Engineer: The target is an anti-sigma factor antagonist from Actinomycetes, or possibly one domain of it: MTHTDGAARPDRLSITTDTVDDVRVVAARGEIDYSNRDRFAQALLPPGTTAPPRTVLDLTGVTFMDSTGLNALIAAHLAATRTEGWLRLVCPQGPVLRVIQLVGVDAAVGCHPTLHHALRA

The starting design is a 65-residue minibinder: MSEEERLREEAREIHEDMLERVREARRSAESLEELGEAYDELYDEARRRAERNPRLLRHFEELMR

Here is the predicted structure of the unmutated complex.
Amino acid sequence: MTHTDGAARPDRLSITTDTVDDVRVVAARGEIDYSNRDRFAQALLPPGTTAPPRTVLDLTGVTFMDSTGLNALIAAHLAATRTEGWLRLVCPQGPVLRVIQLVGVDAAVGCHPTLHHALRA
Amino acid sequence: MSEEERLREEAREIHEDMLERVREARRSAESLEELGEAYDELYDEARRRAERNPRLLRHFEELMR
Repeated sequence: MTHTDGAARPDRLSITTDTVDDVRVVAARGEIDYSNRDRFAQALLPPGTTAPPRTVLDLTGVTFMDSTGLNALIAAHLAATRTEGWLRLVCPQGPVLRVIQLVGVDAAVGCHPTLHHALRA
Repeated sequence: MSEEERLREEAREIHEDMLERVREARRSAESLEELGEAYDELYDEARRRAERNPRLLRHFEELMR
């Protein structure tokens, strides 16, 4: 087993990254809070390429996100727009969706019902 | 009313007050960044109010899930 075994228990967040036609698809599952906020934020950073970053953040598996996670998402959106790229969301469910809507993040970032929808937006 | 029910009611009050303040901030904020900062501050304030009692804090955090 790896040296990271202990980190998995208090950090209930898993992140996968893939690329579909120059779009990074970052899928998060579990809980996002200050203990793993930096890892979440790092996953959202575009690679150091010259192309405008195009990222879909799939939040469908996220069951909790505190204010630090929300702010990491906002920062990634702003950074992408500064370089003429974009960040799009696949909508979370329940309380996380309610917070995104309450703060107005869904109006600015674009929240989509499915990955397929987000990729074609 | 049991002590646990009282704590759940207090947690709901803290949570609703936070939500109301976020809605107010949304009406006056000029940017998404400003809204994110306001939410962070209001979330922290609400959490601090709940921290006086570990069971109260637990109930508050459950409302966020």

Where do they meet?

Analyst: Mostly along the target's helices, where nonpolar L70, I74, L78, V99, L102, V103 and V105 lie beside polar S67 and N71. The binder's first two helices cover this surface, and its tail reaches target loop residues E31 and F64. All structures and effects on binding here are computed predictions, not measurements.

Engineer: The first step is L32D/E33G, in the binder's second helix. L32 rests against target I74 and V105, and E33 against target L78. Will this let the binder engage more strongly?

Analyst: No, far less strongly, by prediction. The variant has no reliable placement on the target. Burying a charge is probably costly, and glycine can loosen a helix, but the two effects can't be separated.

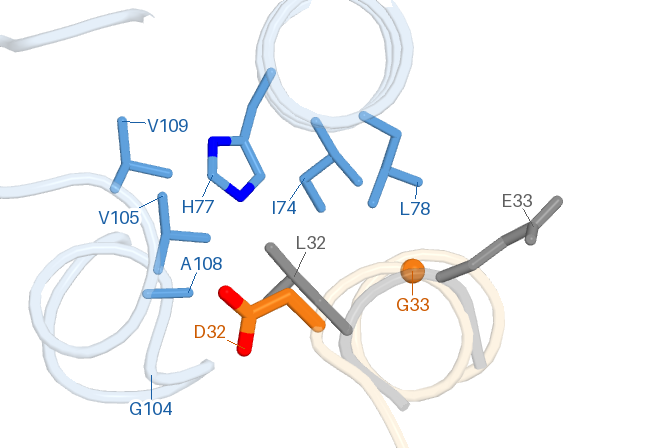
L32D/E33G laid onto the earlier pose near target I74, L78 and V105, with old side chains gray, new ones orange and target residues blue. The close-ups each come from a single predicted structure, whose polar contacts are dashed; the text goes by what most predictions agree on, which may be fewer bonds.

Engineer: M64, in the binder's third helix, grazes target F64 and P95. Does M64F reduce affinity?

Analyst: No, predicted affinity seems steady. The new ring leans on the target's F64, apparently adding little, and the starting design stays.

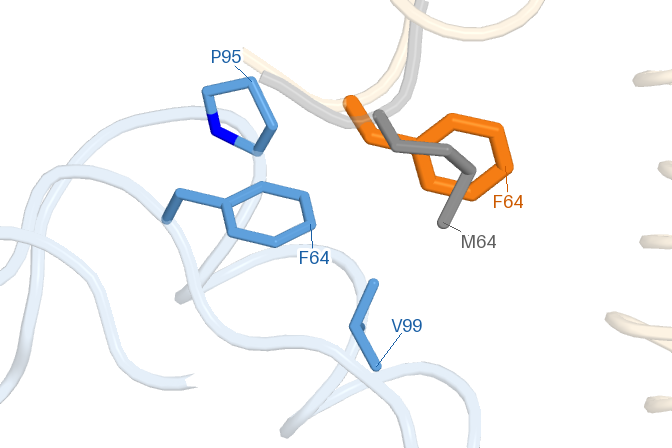
Binder mutation M64F beside target F64, P95 and V99.

Engineer: Back to the binder leucine against target I74 and V105. Would L32F be a gain or a loss?

Analyst: A large predicted loss, with no convincing bound arrangement. Phenylalanine is still nonpolar, so size and shape probably matter here too.

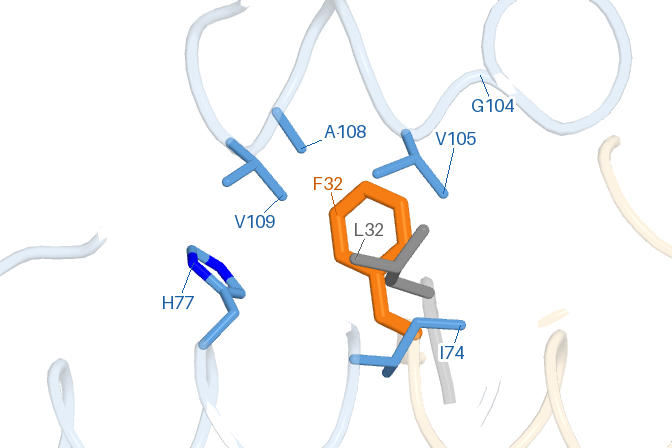
L32F among target I74, H77, V105 and A108.

Engineer: V22, in the binder's first helix, touches target L102. Tell me whether V22W raises, lowers or preserves binding.

Analyst: It lowers predicted binding sharply, and the binder's position becomes uncertain. Tryptophan may be too bulky for the space valine fills.

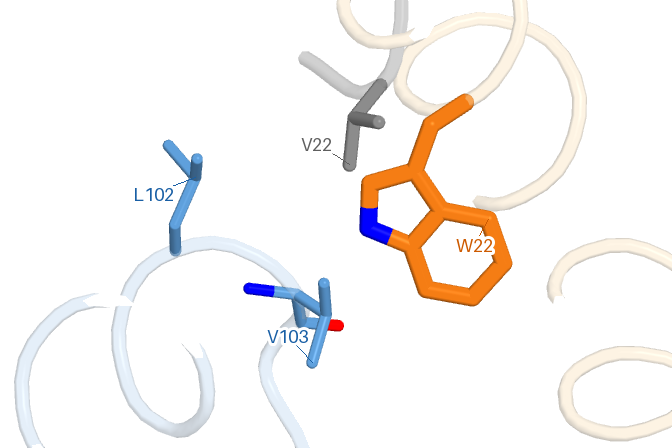
V22W next to target L102 and V103.

Engineer: V22M/D40G changes that valine along with second-helix D40, which contacts and hydrogen-bonds to target S67. What happens to binding?

Analyst: It is expected to get much weaker, and no dependable pose emerges. Methionine could crowd the interface, while glycine gives up a hydrogen-bonding side chain and may destabilize the helix. Either could be responsible.

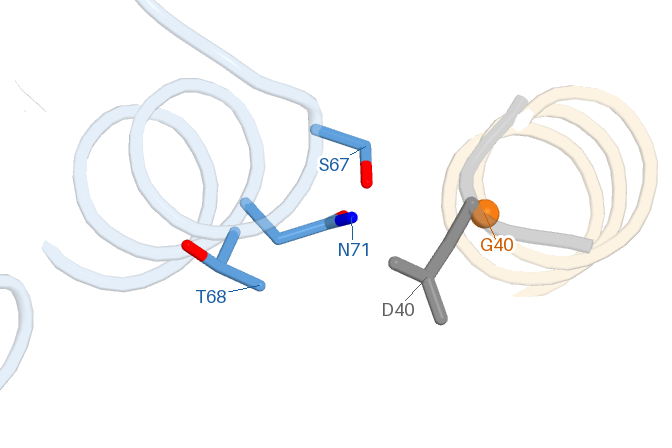
D40G laid onto the earlier pose, near target S67, T68 and N71.

Engineer: Y43, in the binder's second helix, lies against target D66 and S67. Does Y43F gain or lose affinity compared with the best design so far?

Analyst: It loses a great deal of predicted affinity. The ring keeps both contacts, and binder R23 now meets target L102, so the contacts don't explain the drop.

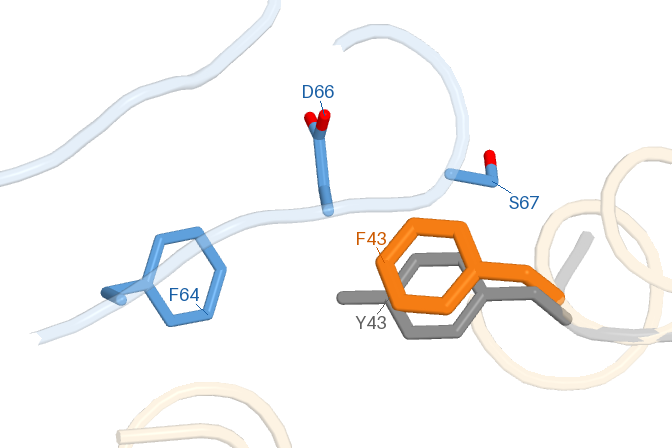
Y43F alongside target F64, D66 and S67.

Engineer: Will Y43H, replacing the same tyrosine, let the binder engage more strongly?

Analyst: No, much less strongly in the model, although histidine hydrogen-bonds to target S67. Tyrosine's combination of length and hydroxyl may suit this polar edge, but that is tentative.

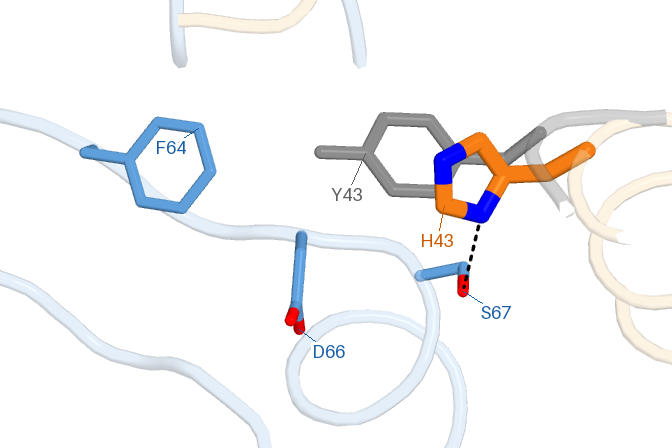
Y43H alongside target F64, D66 and S67.

Engineer: L19, in the binder's first helix, only brushes target L102. Does L19E reduce affinity?

Analyst: No, predicted affinity seems to increase. Glutamate forms a salt bridge with target R98 and settles against L102, so its charged tip and carbon stem both appear to find partners. Elsewhere, binder V22, R23 and M64 pick up target V103, L102 and F64 respectively, while binder L35 loses target V103. This becomes the best design so far.

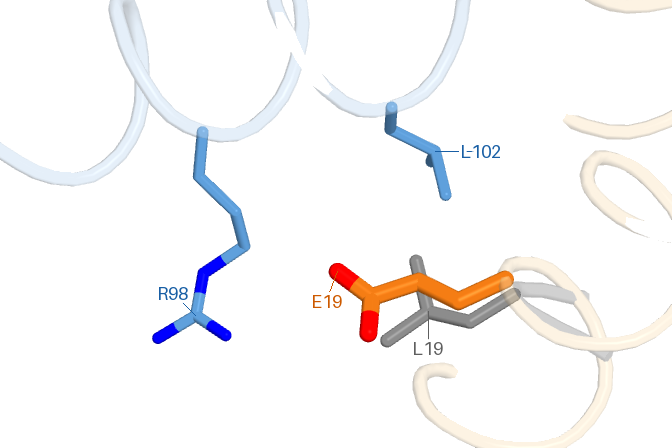
L19E with target R98 and L102.

Engineer: On that design comes G36Y/L63F. Binder G36, in the second helix, hydrogen-bonds through its backbone to target N71, and third-helix L63 skims target P95. A gain or a loss?

Analyst: A heavy predicted loss, without a credible docked structure. Glycine probably allows a close approach that tyrosine blocks, though L63F may share the blame.

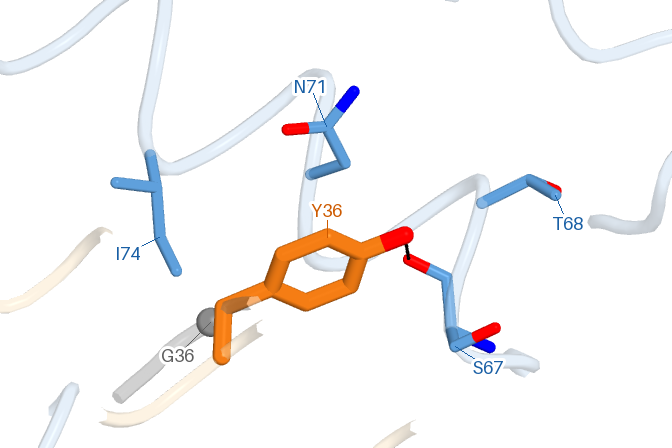
G36Y facing target S67, T68, N71 and I74.

Engineer: E9, in the binder's first helix, has no consistent target contact. Does E9A raise, lower or preserve binding?

Analyst: It preserves predicted binding. Alanine makes no consistent contact either, presumably being too far away, and it isn't kept.

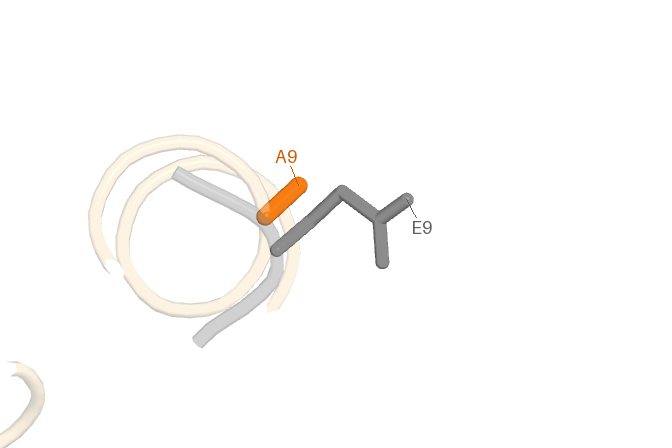
E9A, with no target residue close enough to draw.

Engineer: Binder D40 hydrogen-bonds to target S67, and binder M64 now rests on the target's F64. What happens if we go with D40S/M64F?

Analyst: Predicted binding improves. Serine hydrogen-bonds to both target S67 and N71, and the new phenylalanine meets the target's F64. Binder E33 loses its contact with target L78, as does binder Y43 with target D66 and S67. M64F alone was neutral, which suggests the small hydroxyl side chain helps, but that was before L19E, so the credit stays with the pair. Both mutations join L19E in the best design so far.

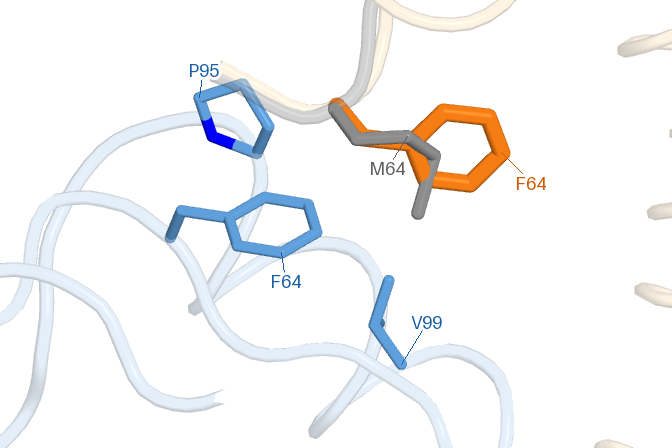
Binder mutation M64F near target F64, P95 and V99.

Engineer: In this design, L35 in the binder's second helix again touches target V103. Does L35N gain or lose affinity?

Analyst: Neither; computed affinity is conserved. Asparagine hydrogen-bonds to the backbone of target V103, and binder Y39 reaches target L102. These may offset the lost nonpolar contact. Leucine stays.

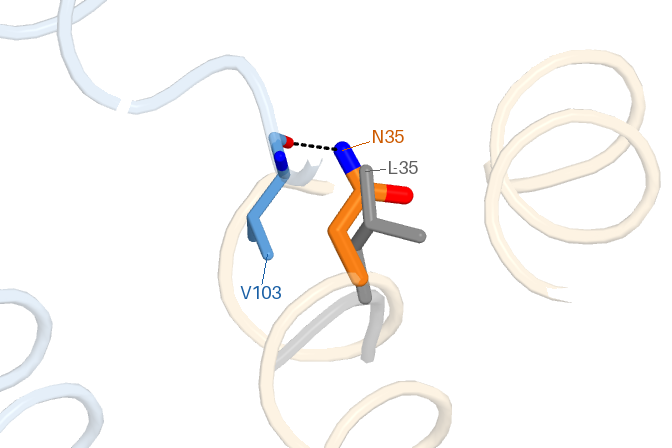
L35N beside target V103.

Engineer: Y39, on the same binder helix, nestles among target S67, L70, V99 and V103. Will Y39E let the binder engage more strongly?

Analyst: No, the prediction is far less strongly, with no well-defined complex. The likely cause is trading a broad ring for a charge on a mostly nonpolar patch.

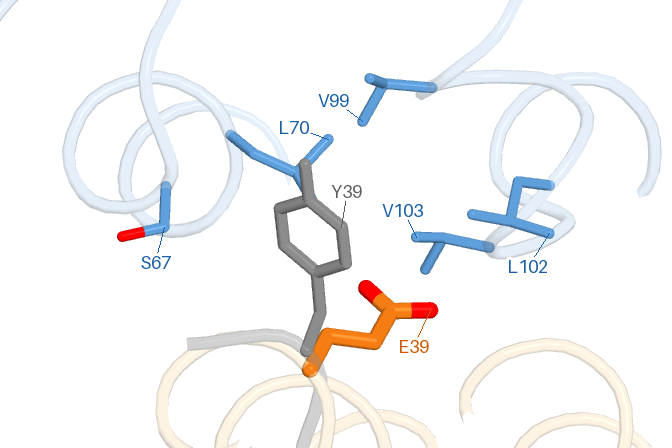
Y39E laid onto the earlier pose, among target S67, L70, V99 and V103.

Engineer: Binder E19 pairs with target R98 and touches L102, while binder L35 contacts target V103. Does E19Y/L35I reduce affinity?

Analyst: No, modelled affinity seems steady. The salt bridge goes, but tyrosine lies against target L102 and isoleucine against V103. Binder E33 and Y39 also gain contacts with target L78 and L102 respectively. Added packing may compensate, and neither mutation is carried forward.

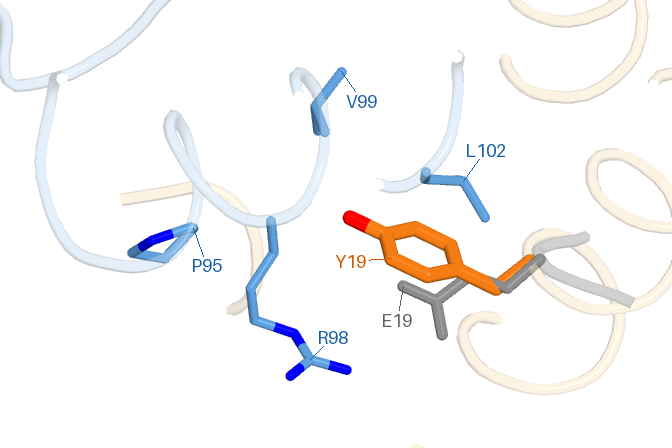
E19Y near target P95, R98, V99 and L102.

Engineer: E19L returns that glutamate, beside target R98 and L102, to the original leucine. Would it be a gain or a loss?

Analyst: A large loss, as computed. Leucine cannot form the salt bridge and hardly reaches target L102, so it seems to offer nothing in exchange.

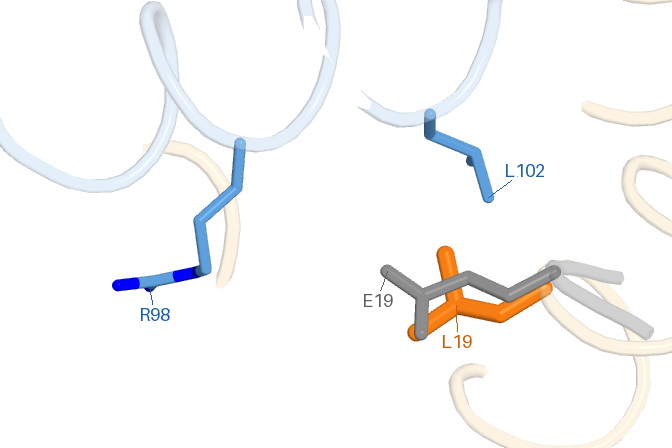
E19L with target R98 and L102.

Engineer: Binder R23, in the first helix, touches target L102. The binder's terminal R65 forms a salt bridge with target E31 and leans on target F64. Does R23F/R65V raise, lower or preserve binding?

Analyst: It lowers predicted binding greatly. Phenylalanine keeps the L102 contact, but valine only skims target T63, F64, P95 and R98. The bridge to target E31 disappears, as does the one from binder E19 to target R98. Losing both plausibly explains the drop, though neither mutation is isolated.

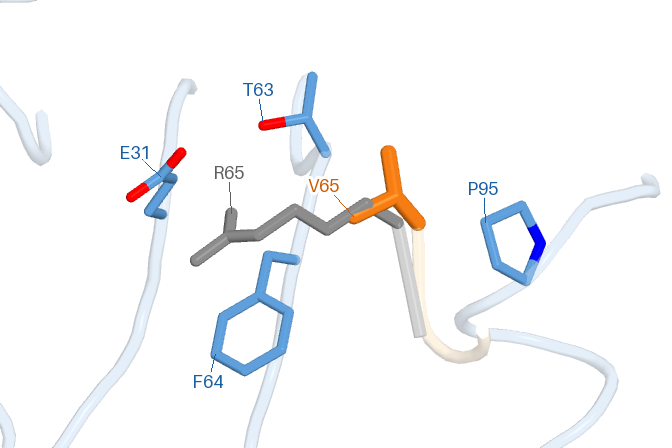
R65V near target E31, T63, F64 and P95.

Engineer: E19F again replaces the binder's partner for target R98 and L102. Does it gain or lose affinity against the best design so far?

Analyst: Neither; predicted affinity is conserved. The ring sits against target L102, which binder Y39 now touches too. As with tyrosine, aromatic packing seems to stand in for the salt bridge where leucine's glancing contact cannot. Glutamate stays.

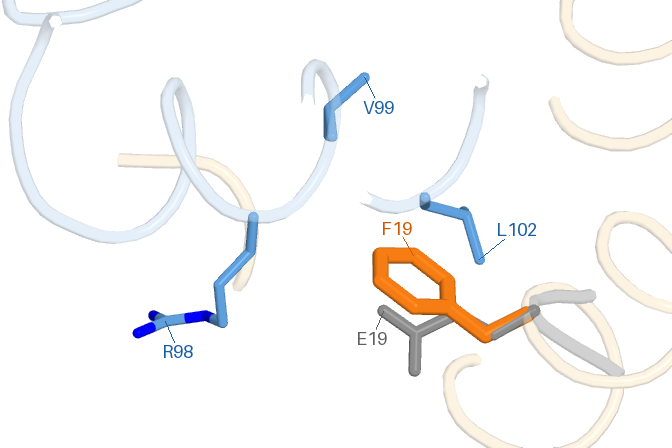
E19F beside target R98, V99 and L102.

Engineer: Binder S40 hydrogen-bonds to target S67 and N71. What happens with S40F?

Analyst: Binding is predicted to get weaker. Phenylalanine rests against target S67 but makes neither hydrogen bond, which probably suits this polar spot less well.

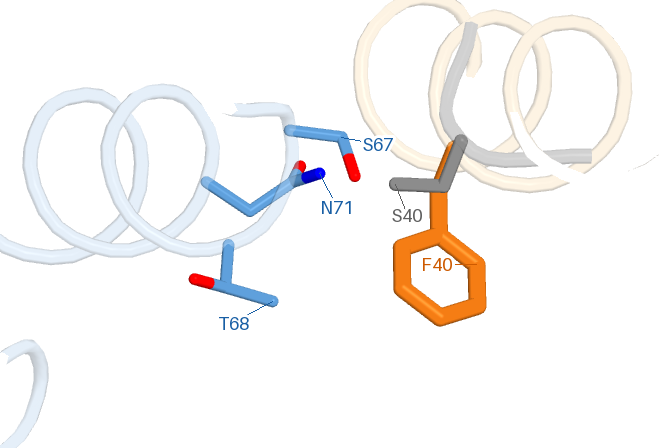
S40F facing target S67, T68 and N71.

Engineer: E37, in the binder's second helix, just brushes target N71. Will E37Y let the binder engage more strongly?

Analyst: No, about as strongly, by prediction. Tyrosine also only grazes target N71, suggesting a peripheral position, though binder E33 regains target L78. The mutation isn't kept.

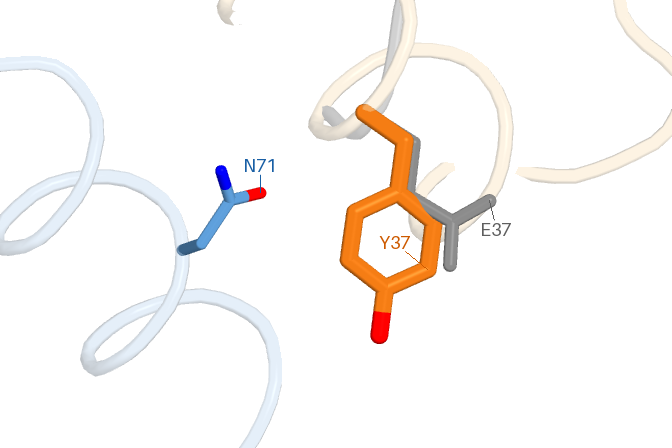
E37Y near target N71.

Engineer: Which design is best overall?

Analyst: The one carrying L19E/D40S/M64F, which has a confidently modelled interface and is predicted to bind far better than the start: MSEEERLREEAREIHEDMEERVREARRSAESLEELGEAYSELYDEARRRAERNPRLLRHFEELFR

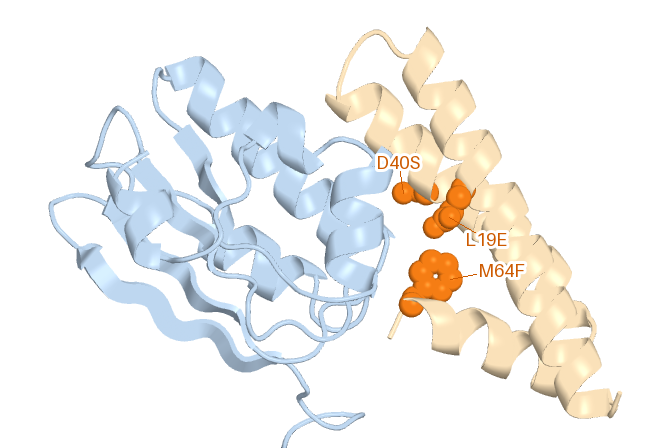
The whole final complex, with the target pale blue, the binder pale orange and side chains that differ from the start as orange spheres.

Engineer: So what does this target want from a binder?

Analyst: The predictions favor a closely fitted nonpolar center. Binder V22 and L32 supply modest aliphatic side chains against target L102 and the I74, V105 and A108 patch, while binder Y39 spreads a ring over target L70, V99 and V103. Binder G36 lets the backbone approach target N71. Binder R26 hydrogen-bonds to the target backbone at Q101 and L102, though no step tests it.

Around that center, they favor matched partners: a small hydroxyl at binder position 40 for target S67 and N71, together with phenylalanine at binder position 64, and probably arginine at 65 for target E31. Binder position 19 does well with glutamate for target R98 or an aromatic ring for target L102. Binder positions 9, 35 and 37 tolerate the changes tried.

They argue against rings at binder positions 22, 32 and 40, glutamate at 39, leucine at 19, and phenylalanine or histidine at 43, although Y43's role is unexplained. On the less certain evidence of paired mutations, they also disfavor charge at 32, bulk at 36, new glycines in the second helix and loss of the terminal arginine.